# Side-chain swaps in a minibinder against a HigA family antidote protein

The target was the HigA family addiction module antidote protein from Roseococcus.

Target sequence: MEPFLPRRPLRTPGEVLAHLFMAPLGLSGKRLAAELGVPRSRVTDILHGARGITARTAILLGQRFGNSPEFWLRLQMYHDLAVARRAMTPPPMPRPAPRPEIRLAAPPAG

Starting minibinder sequence: MDDKKLKDDEDDKDIKKKSSLIQLYFLLFFLYIQEIKESGSEESSDLFKKIKKKFVKIMEKLIKDFRKKARSKAAKEIIRILLSALRFLKSME

A model of the two together, with the target as the first chain:
């Protein structure tokens, strides 16, 4: 049972597919690809995070695992947003050094 | 074909239909956990523990009911997926 549980939060659609769907059923990537009727490389690339889940693949996965294509597309969408937000968010501010407060004279009318 | 087989077929269909929504709830909850852990907020951590406890209890009841009804290989596979998701959720802090 513990070999099916990751030690860290799942981060990619491929990790969700592998750990929460394939592992409890004993499905290999080879067997899943055969069942879906897709090339093995497509499944392998998804599992490794090199390829996203498209609408066509989401339909196949939904049929295979008894959920909706929207499950897989939402999973992909949330992953894409998380990646984009991390890339667009500035790094955390370093802890500020104390800054002396300097009392400024009133500036000239500008 | 007797009344038992018809009832079993309808139970399996019901499990498959409801499972799709339940898996979406697991997905949304897992994504929420990831965002809370990335933020490091202690206030969110306390609220999260309360929500998780309720969600786990609800899912345990639903999955237990599904296990009583499931007959087909496909329905039993769905239950194994749901149990795996629940175990993963329970292992998180």
């Amino acid at each position: 049972m513990e070999p099916f549980l990751p030690r860290r939060p799942l981060r990619t659609p491929g990790e969700v597919l592998a750990h929460l769907f394939m592992a409890p059923l004993g499905l290999s990537g080879k067997r899943l690809a055969a069942e879906l009727g897709v090339p093995r490389s497509r499944v392998t690339d998804i599992l490794h995070g090199a390829r996203g889940i498209t609408a066509r693949t989401a339909i196949l996965l939904g049929q295979r695992f008894g959920n909706s294509p929207e499950f897989w597309l939402r999973l992909q969408m949330y992953h894409d947003l998380a990646v984009a937000r991390r890339a667009m968010t500035p790094p955390p501010m370093p802890r500020p050094a104390p800054r002396p407060e300097i009392r400024l004279a009133a500036p000239p009318a500008g | 074909m007797d009344d038992k087989k018809l009832k079993d077929d309808e139970d399996d269909k019901d499990i498959k239909k409801k499972s799709s929504l339940i898996q979406l709830y697991f997905l949304l909850f897992f994504l929420y956990i990831q965002e809370i852990k990335e933020s490091g907020s202690e206030e969110s951590s306390d609220l999260f523990k309360k929500i998780k406890k309720k969600f786990v209890k609800i899912m345990e009841k639903l999955i237990k009911d599904f296990r009583k009804k499931a007959r087909s290989k496909a329905a039993k596979e769905i239950i194994r997926i749901l149990l795996s998701a629940l175990r993963f959720l329970k292992s998180m802090e």

All structures and binding effects described here were computed rather than measured, and experiments might show something different.

1. Against the starting design, the binder swap L31I was predicted to bind more strongly. Leucine at this position in helix 1 rested against target Y78, and isoleucine kept the same partner. Branching closer to the backbone may have fitted the aromatic ring better, although the contacts did not explain the gain. L31I was carried forward.

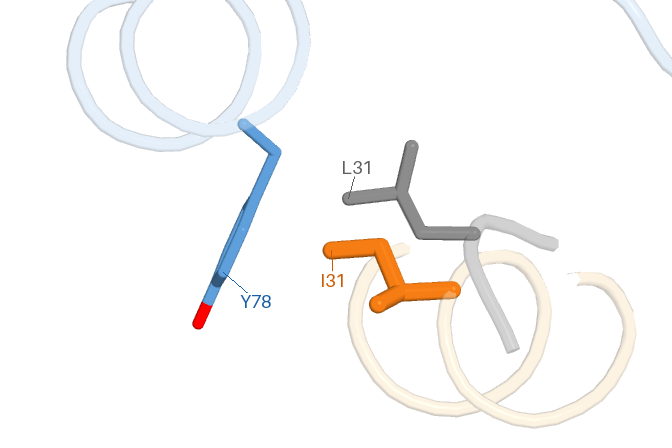
Binder swap L31I beside target Y78, with the old side chain in gray, the new one in orange and the target residue in blue. Here and below, any dashes link polar atoms that lie close in one sampled model; a bond that most other predictions lack is treated as absent in the text.

2. The variant with S20Q and F88Y was expected to bind far more strongly than the best design so far. In helix 1, Q20 stayed against target N67 and hydrogen-bonded to the backbone of G66, whereas serine had bonded to that of S68. In helix 3, Y88 kept target L10 and L20, exchanged L5 for P9, and added a hydrogen bond to the L10 backbone, which phenylalanine's ring cannot make. Binder F26 also reached target L20, while binder F30 moved from L20 to target L10 and L75. Neither swap could be credited alone, and both were kept.

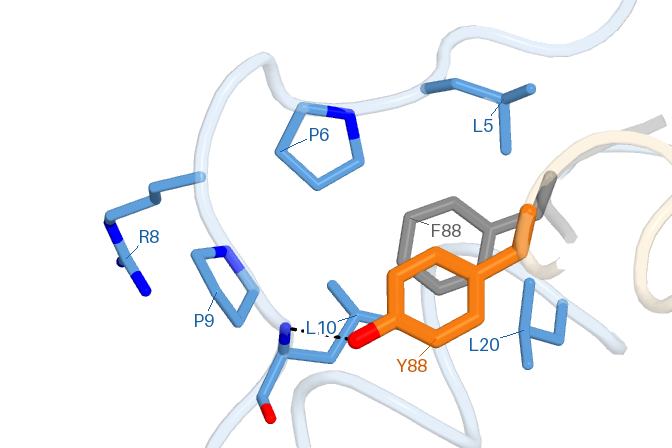
Binder swap F88Y with target L5, P6, R8, P9, L10 and L20.

3. For Q23G, the prediction was a binder on par with the best design so far. Q23, in helix 1, had hydrogen-bonded to target N67 and lain against F71, which glycine only grazed. Binder S84 gained a hydrogen bond to the backbone of target L20. The glutamine's contacts therefore seemed dispensable or readily offset. The swap was not adopted.

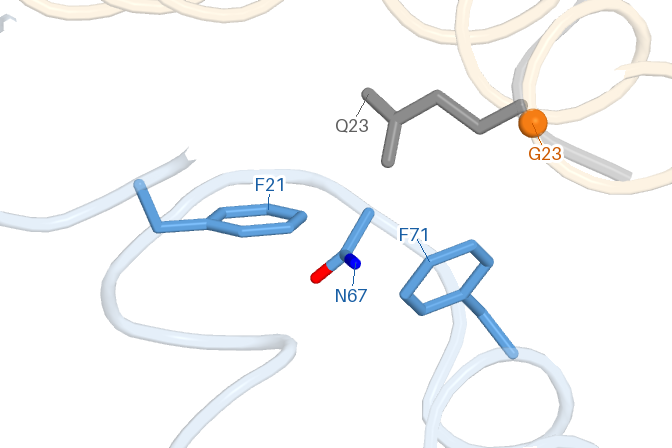
Binder swap Q23G with target F21, N67 and F71.

4. With F26M and Y88L, computed binding came out far weaker than for the best design so far. M26, in helix 1, lost the contact with target L20. L88 lay against target L5, L10 and L20 but could not hydrogen-bond to the L10 backbone. Binder Q34 also lost its bond to that backbone, and binder F30 left target L75. Removing either aromatic ring could have been responsible, and the pair was discarded.

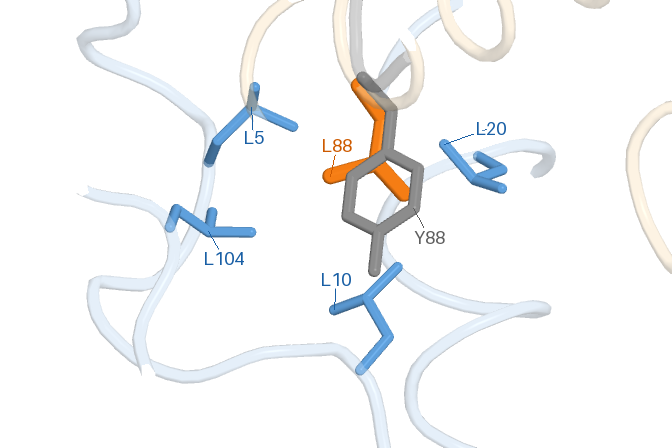
Binder swap Y88L with target L5, L10, L20 and L104, the old binder superimposed on the new pose.

5. K16Y with Q34M, set against the best design so far, gave far weaker predicted binding. Binder K16 had rested on target G66, which tyrosine scarcely met, and nearby binder Q20 lost its bond to the G66 backbone. Further along helix 1, M34 replaced the hydrogen bond to target L10 with faint contacts to P9, L10 and R11. Losing backbone bonds to two separate target loops may have explained the drop. Neither swap was kept.

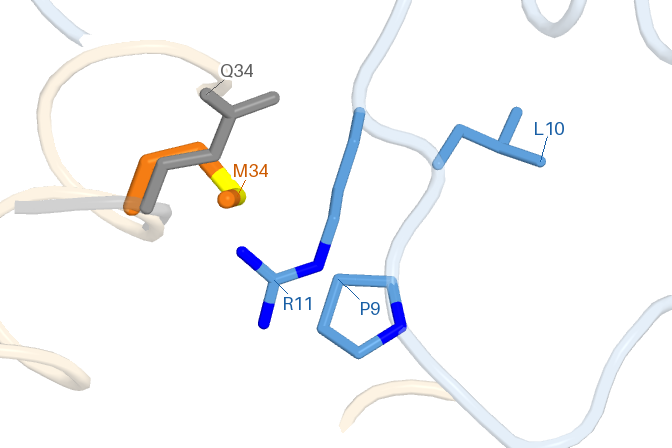
Binder swap Q34M with target P9, L10 and R11.

6. The variant with Q23L and Q34P was expected to bind about as well as the best design so far. L23 stayed against target F71 without the hydrogen bond to N67, and P34 made no lasting contact with the target. Although proline usually strains a helix, the pair was tolerated, suggesting that the bond from binder Q34 to target L10 was not essential. The design stayed unchanged.

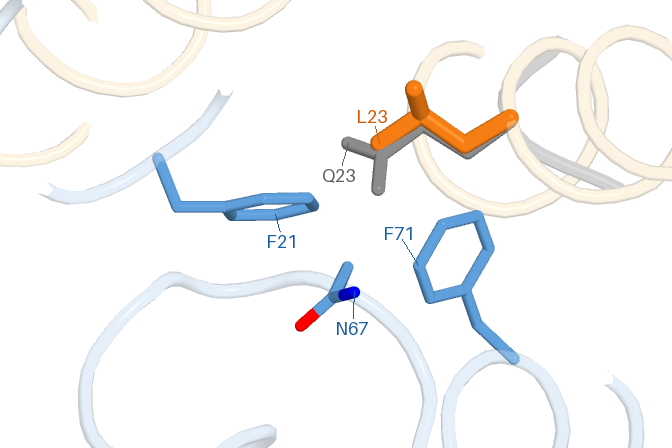
Binder swap Q23L with target F21, N67 and F71.

7. For K16E with Y88F, the prediction was a far looser binder than the best design so far. E16 lost touch with target G66. F88 retained the tyrosine's contacts with target P9, L10 and L20, but lacked the bond to the L10 backbone. This pointed to a role for the hydroxyl group, although the charge reversal at binder position 16 could also have contributed. Both swaps were dropped.

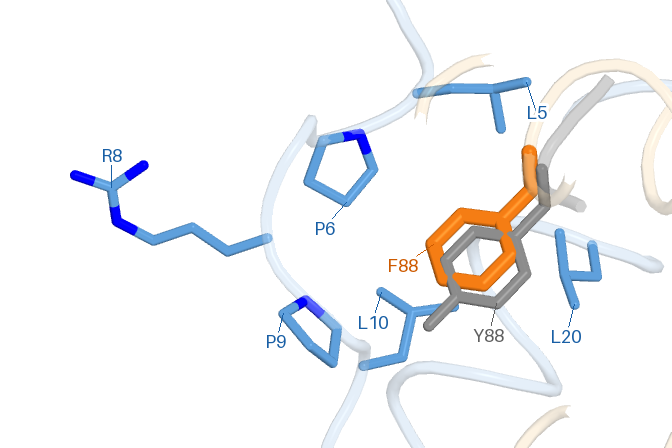
Binder swap Y88F with target L5, P6, R8, P9, L10 and L20.

8. With Q23V and Y88F, modelled binding came out far weaker than for the best design so far. V23 kept target F71 but lost the bond to N67, while F88 lost target P9 and the bond to L10. Binder F30 also parted from target L75. Since glycine and leucine had been tolerated at position 23, the missing hydroxyl at 88 was the likelier cause. The pair was set aside.

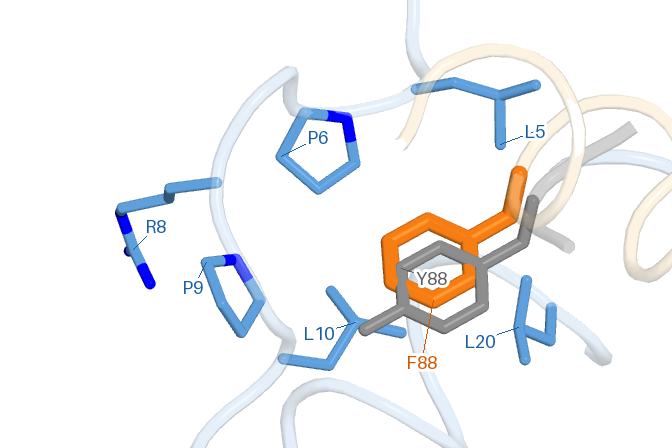
Binder swap Y88F among target L5, P6, R8, P9, L10 and L20.

9. Relative to the best design so far, F30Y with E77K was predicted to bind far more weakly. The binder could not be placed reliably, so its new contacts were unknown. Previously, F30 in helix 1 had nestled among target L10, V16 and L75, while E77 in helix 3 had touched target L25 and formed a salt bridge with R64. A hydroxyl in a nonpolar site or a positive charge facing arginine could each have been disruptive. Neither swap was retained.

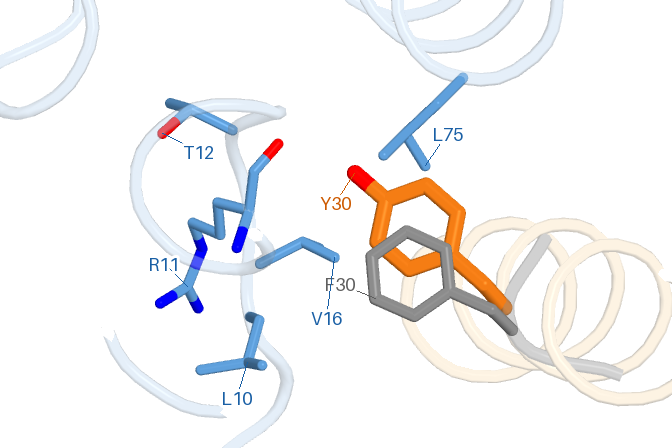
Binder swap F30Y with target L10, R11, T12, V16 and L75.

10. The F30L variant was expected to bind on par with the best design so far. Leucine kept target V16 but no longer reached L10 or L75, and binder S84 gained a bond to the backbone of target L20. A smaller hydrophobic side chain apparently sufficed here, but it offered no advantage, so F30 remained.

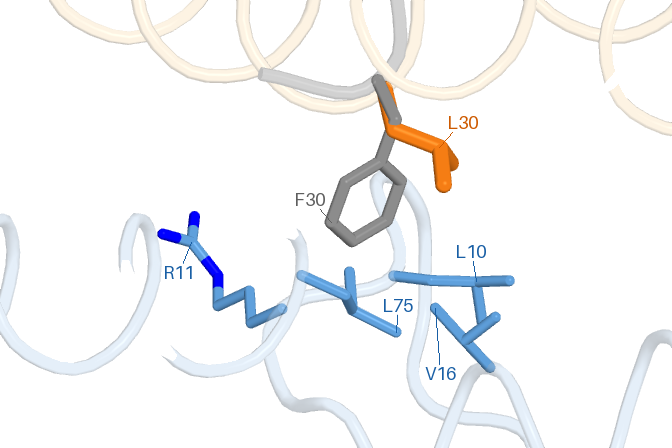
Binder swap F30L with target L10, R11, V16 and L75.

11. For F30Q, the computed outcome was a far looser binder than the best design so far. Glutamine only skimmed target L10, R11 and V16, and binder Q34 lost its bond to the L10 backbone. Because leucine had also shed contacts without a penalty, the likely problem was a polar amide facing a hydrophobic patch. The swap was rejected.

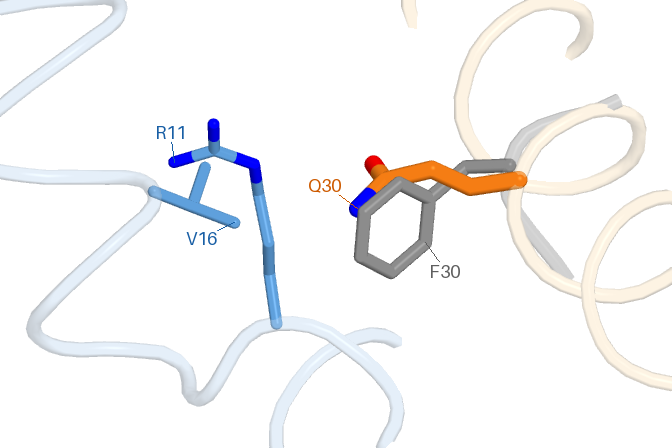
Binder swap F30Q with target R11 and V16, the old binder superimposed on the new pose.

12. With I33Y and S84A, predicted binding came out stronger than for the best design so far. In helix 1, I33 had made no consistent contact, whereas Y33 lay against target P9, a favorable kind of pairing between aromatic and proline rings. In helix 3, A84 gave up serine's bond to the backbone of target H19 but kept L20 and P24, nonpolar neighbors that may have suited alanine. Binder F30 also gained target R11. The swaps' contributions were not separated, and both were carried forward.

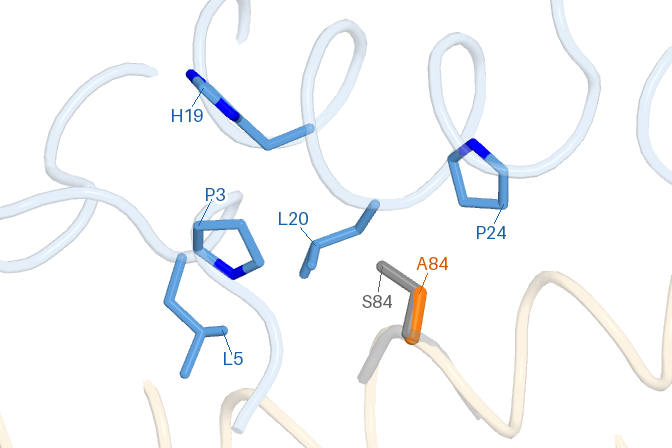
Binder swap S84A with target P3, L5, H19, L20 and P24.

13. Compared with the best design so far, R87E gave weaker predicted binding. R87, in helix 3, had only brushed target F4, and glutamate found no stable partner. The binder shifted, however: its Q20 lost the bond to target G66, and its F26 and F30 left target L20 and L10, respectively. The charge reversal may have acted through this repositioning, since the local contact explained little. R87 was retained.

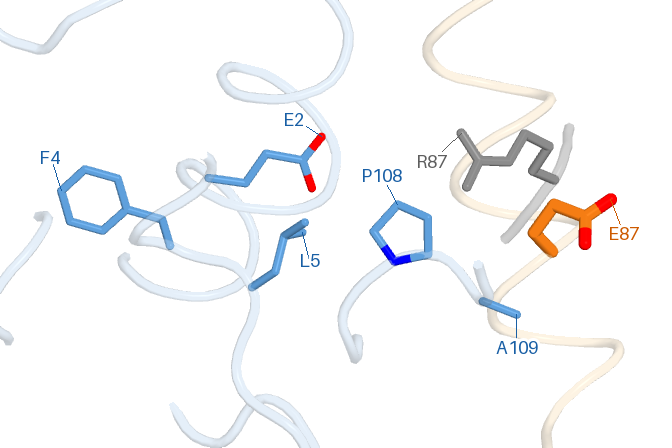
Binder swap R87E with target E2, F4, L5, P108 and A109.

14. The variant with L24I and F30L was expected to roughly match the best design so far. In helix 1, L24 had sat against target F71 and R74, which isoleucine met only lightly. L30 kept just marginal contact with target V16 and L75. Binder Q23 settled against target N67, while binder K73 came near the like-charged target R31. Looser packing seemed tolerable with both swapped positions still hydrophobic, but neither swap was adopted.

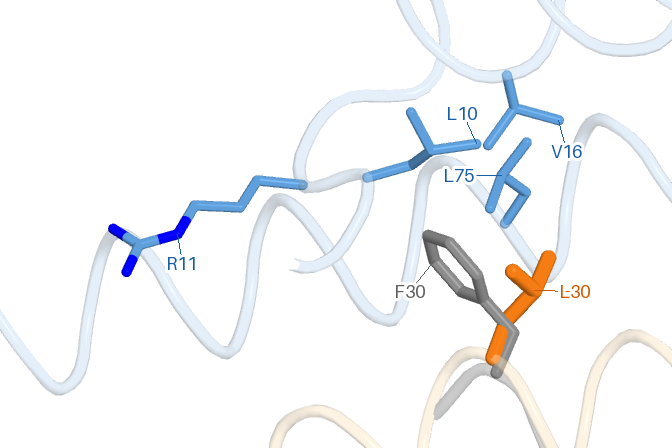
Binder swap F30L among target L10, R11, V16 and L75.

15. For I78Q, the prediction was a binder about as tight as the best design so far. I78, in helix 3, had made glancing contact with target F65 and G66, and glutamine formed a hydrogen bond to the F65 backbone. That bond may only have repaid the cost of stripping water from the amide. The swap was not kept.

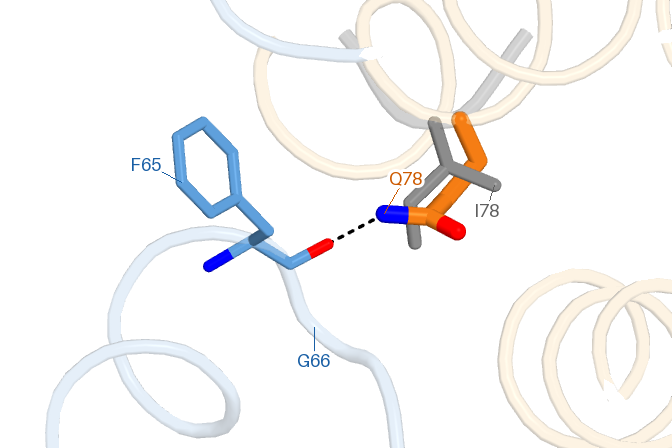
Binder swap I78Q with target F65 and G66.

16. With I81L and A85I, both in helix 3, computed binding came out about equal to that of the best design so far. L81 kept target F21, L25 and F65 and added P24, while I85, like alanine, hardly reached target L20. Binder Q34 gained a bond to the backbone of target R11. The added contacts brought no evident benefit, perhaps because this hydrophobic surface was already well covered. The design stayed as it was.

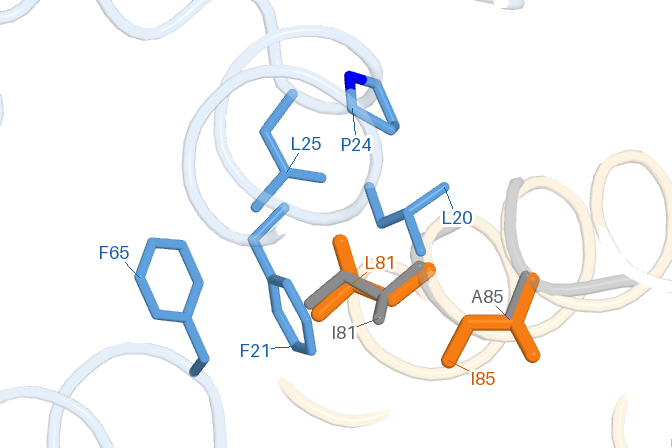
Binder swaps I81L and A85I with target L20, F21, P24, L25 and F65.

17. Against the best design so far, Q34N with Y88F was predicted to bind more weakly. The shorter N34 lay against target Y78 instead of bonding to the L10 backbone, and F88 touched target L10 without a hydrogen bond. Given the earlier tolerance of proline at position 34, the lost hydroxyl was again the more plausible cause, though it was not isolated. Both swaps were discarded.

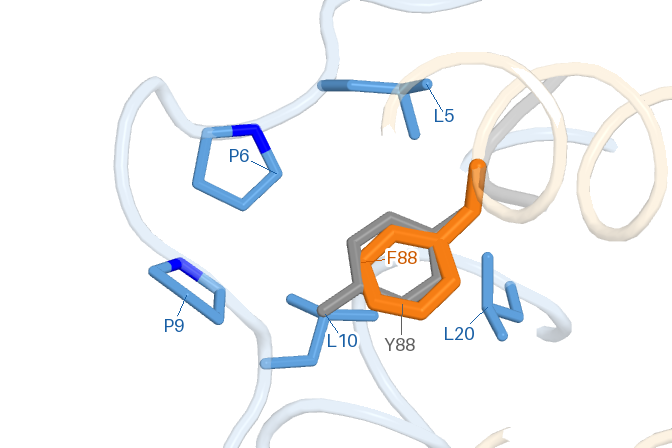
Binder swap Y88F with target L5, P6, P9, L10 and L20.

The best design overall carried S20Q, L31I, I33Y, S84A and F88Y. Its interface was modelled with confidence, and it was predicted to bind far more strongly than the starting design.

Final sequence: MDDKKLKDDEDDKDIKKKSQLIQLYFLLFFIYYQEIKESGSEESSDLFKKIKKKFVKIMEKLIKDFRKKARSKAAKEIIRILLAALRYLKSME

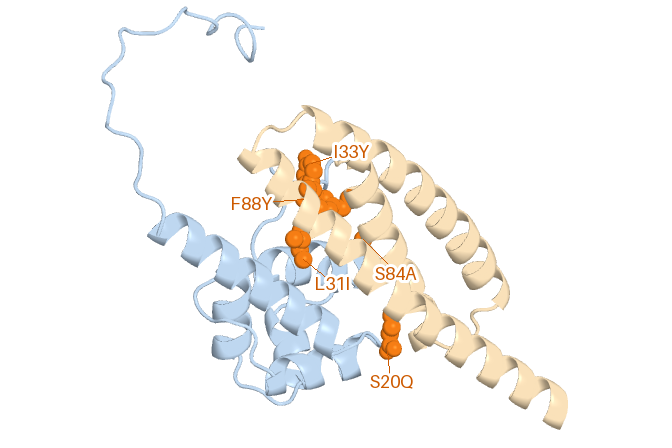
The final complex, with the target in pale blue, the binder in pale orange and the side chains that differ from the start as orange spheres.

For this target, the predictions favored a hydrophobic face on binder helices 1 and 3, supported by hydrogen bonds to the backbone of target loops. Tyrosine was preferred at binder position 88, where it bonded to target L10. Every variant that removed it fared worse, although each carried a second swap. Glutamine at 20, bonded to target G66, arrived with that tyrosine in the largest gain. Also favored were isoleucine at 31 against target Y78 and, as a pair, tyrosine at 33 against target P9 with alanine at 84 against target L20 and P24.

Binder position 30 called for a nonpolar side chain, either phenylalanine or leucine, near target V16. Position 81 accepted isoleucine or leucine against target F21, L25 and F65. Binder L24, F26, L27 and R80 supplied further packing, and binder E38 and E77 formed salt bridges with target R86 and R64, respectively, but none of these was tested alone.

The predictions disfavored glutamine at binder position 30 and glutamate at 87. Less certainly, because the swaps came in pairs, they disfavored replacing binder K16 or F26, or combining F30Y with E77K. An extra hydrogen bond at 78 or more bulk at 85 brought no predicted gain.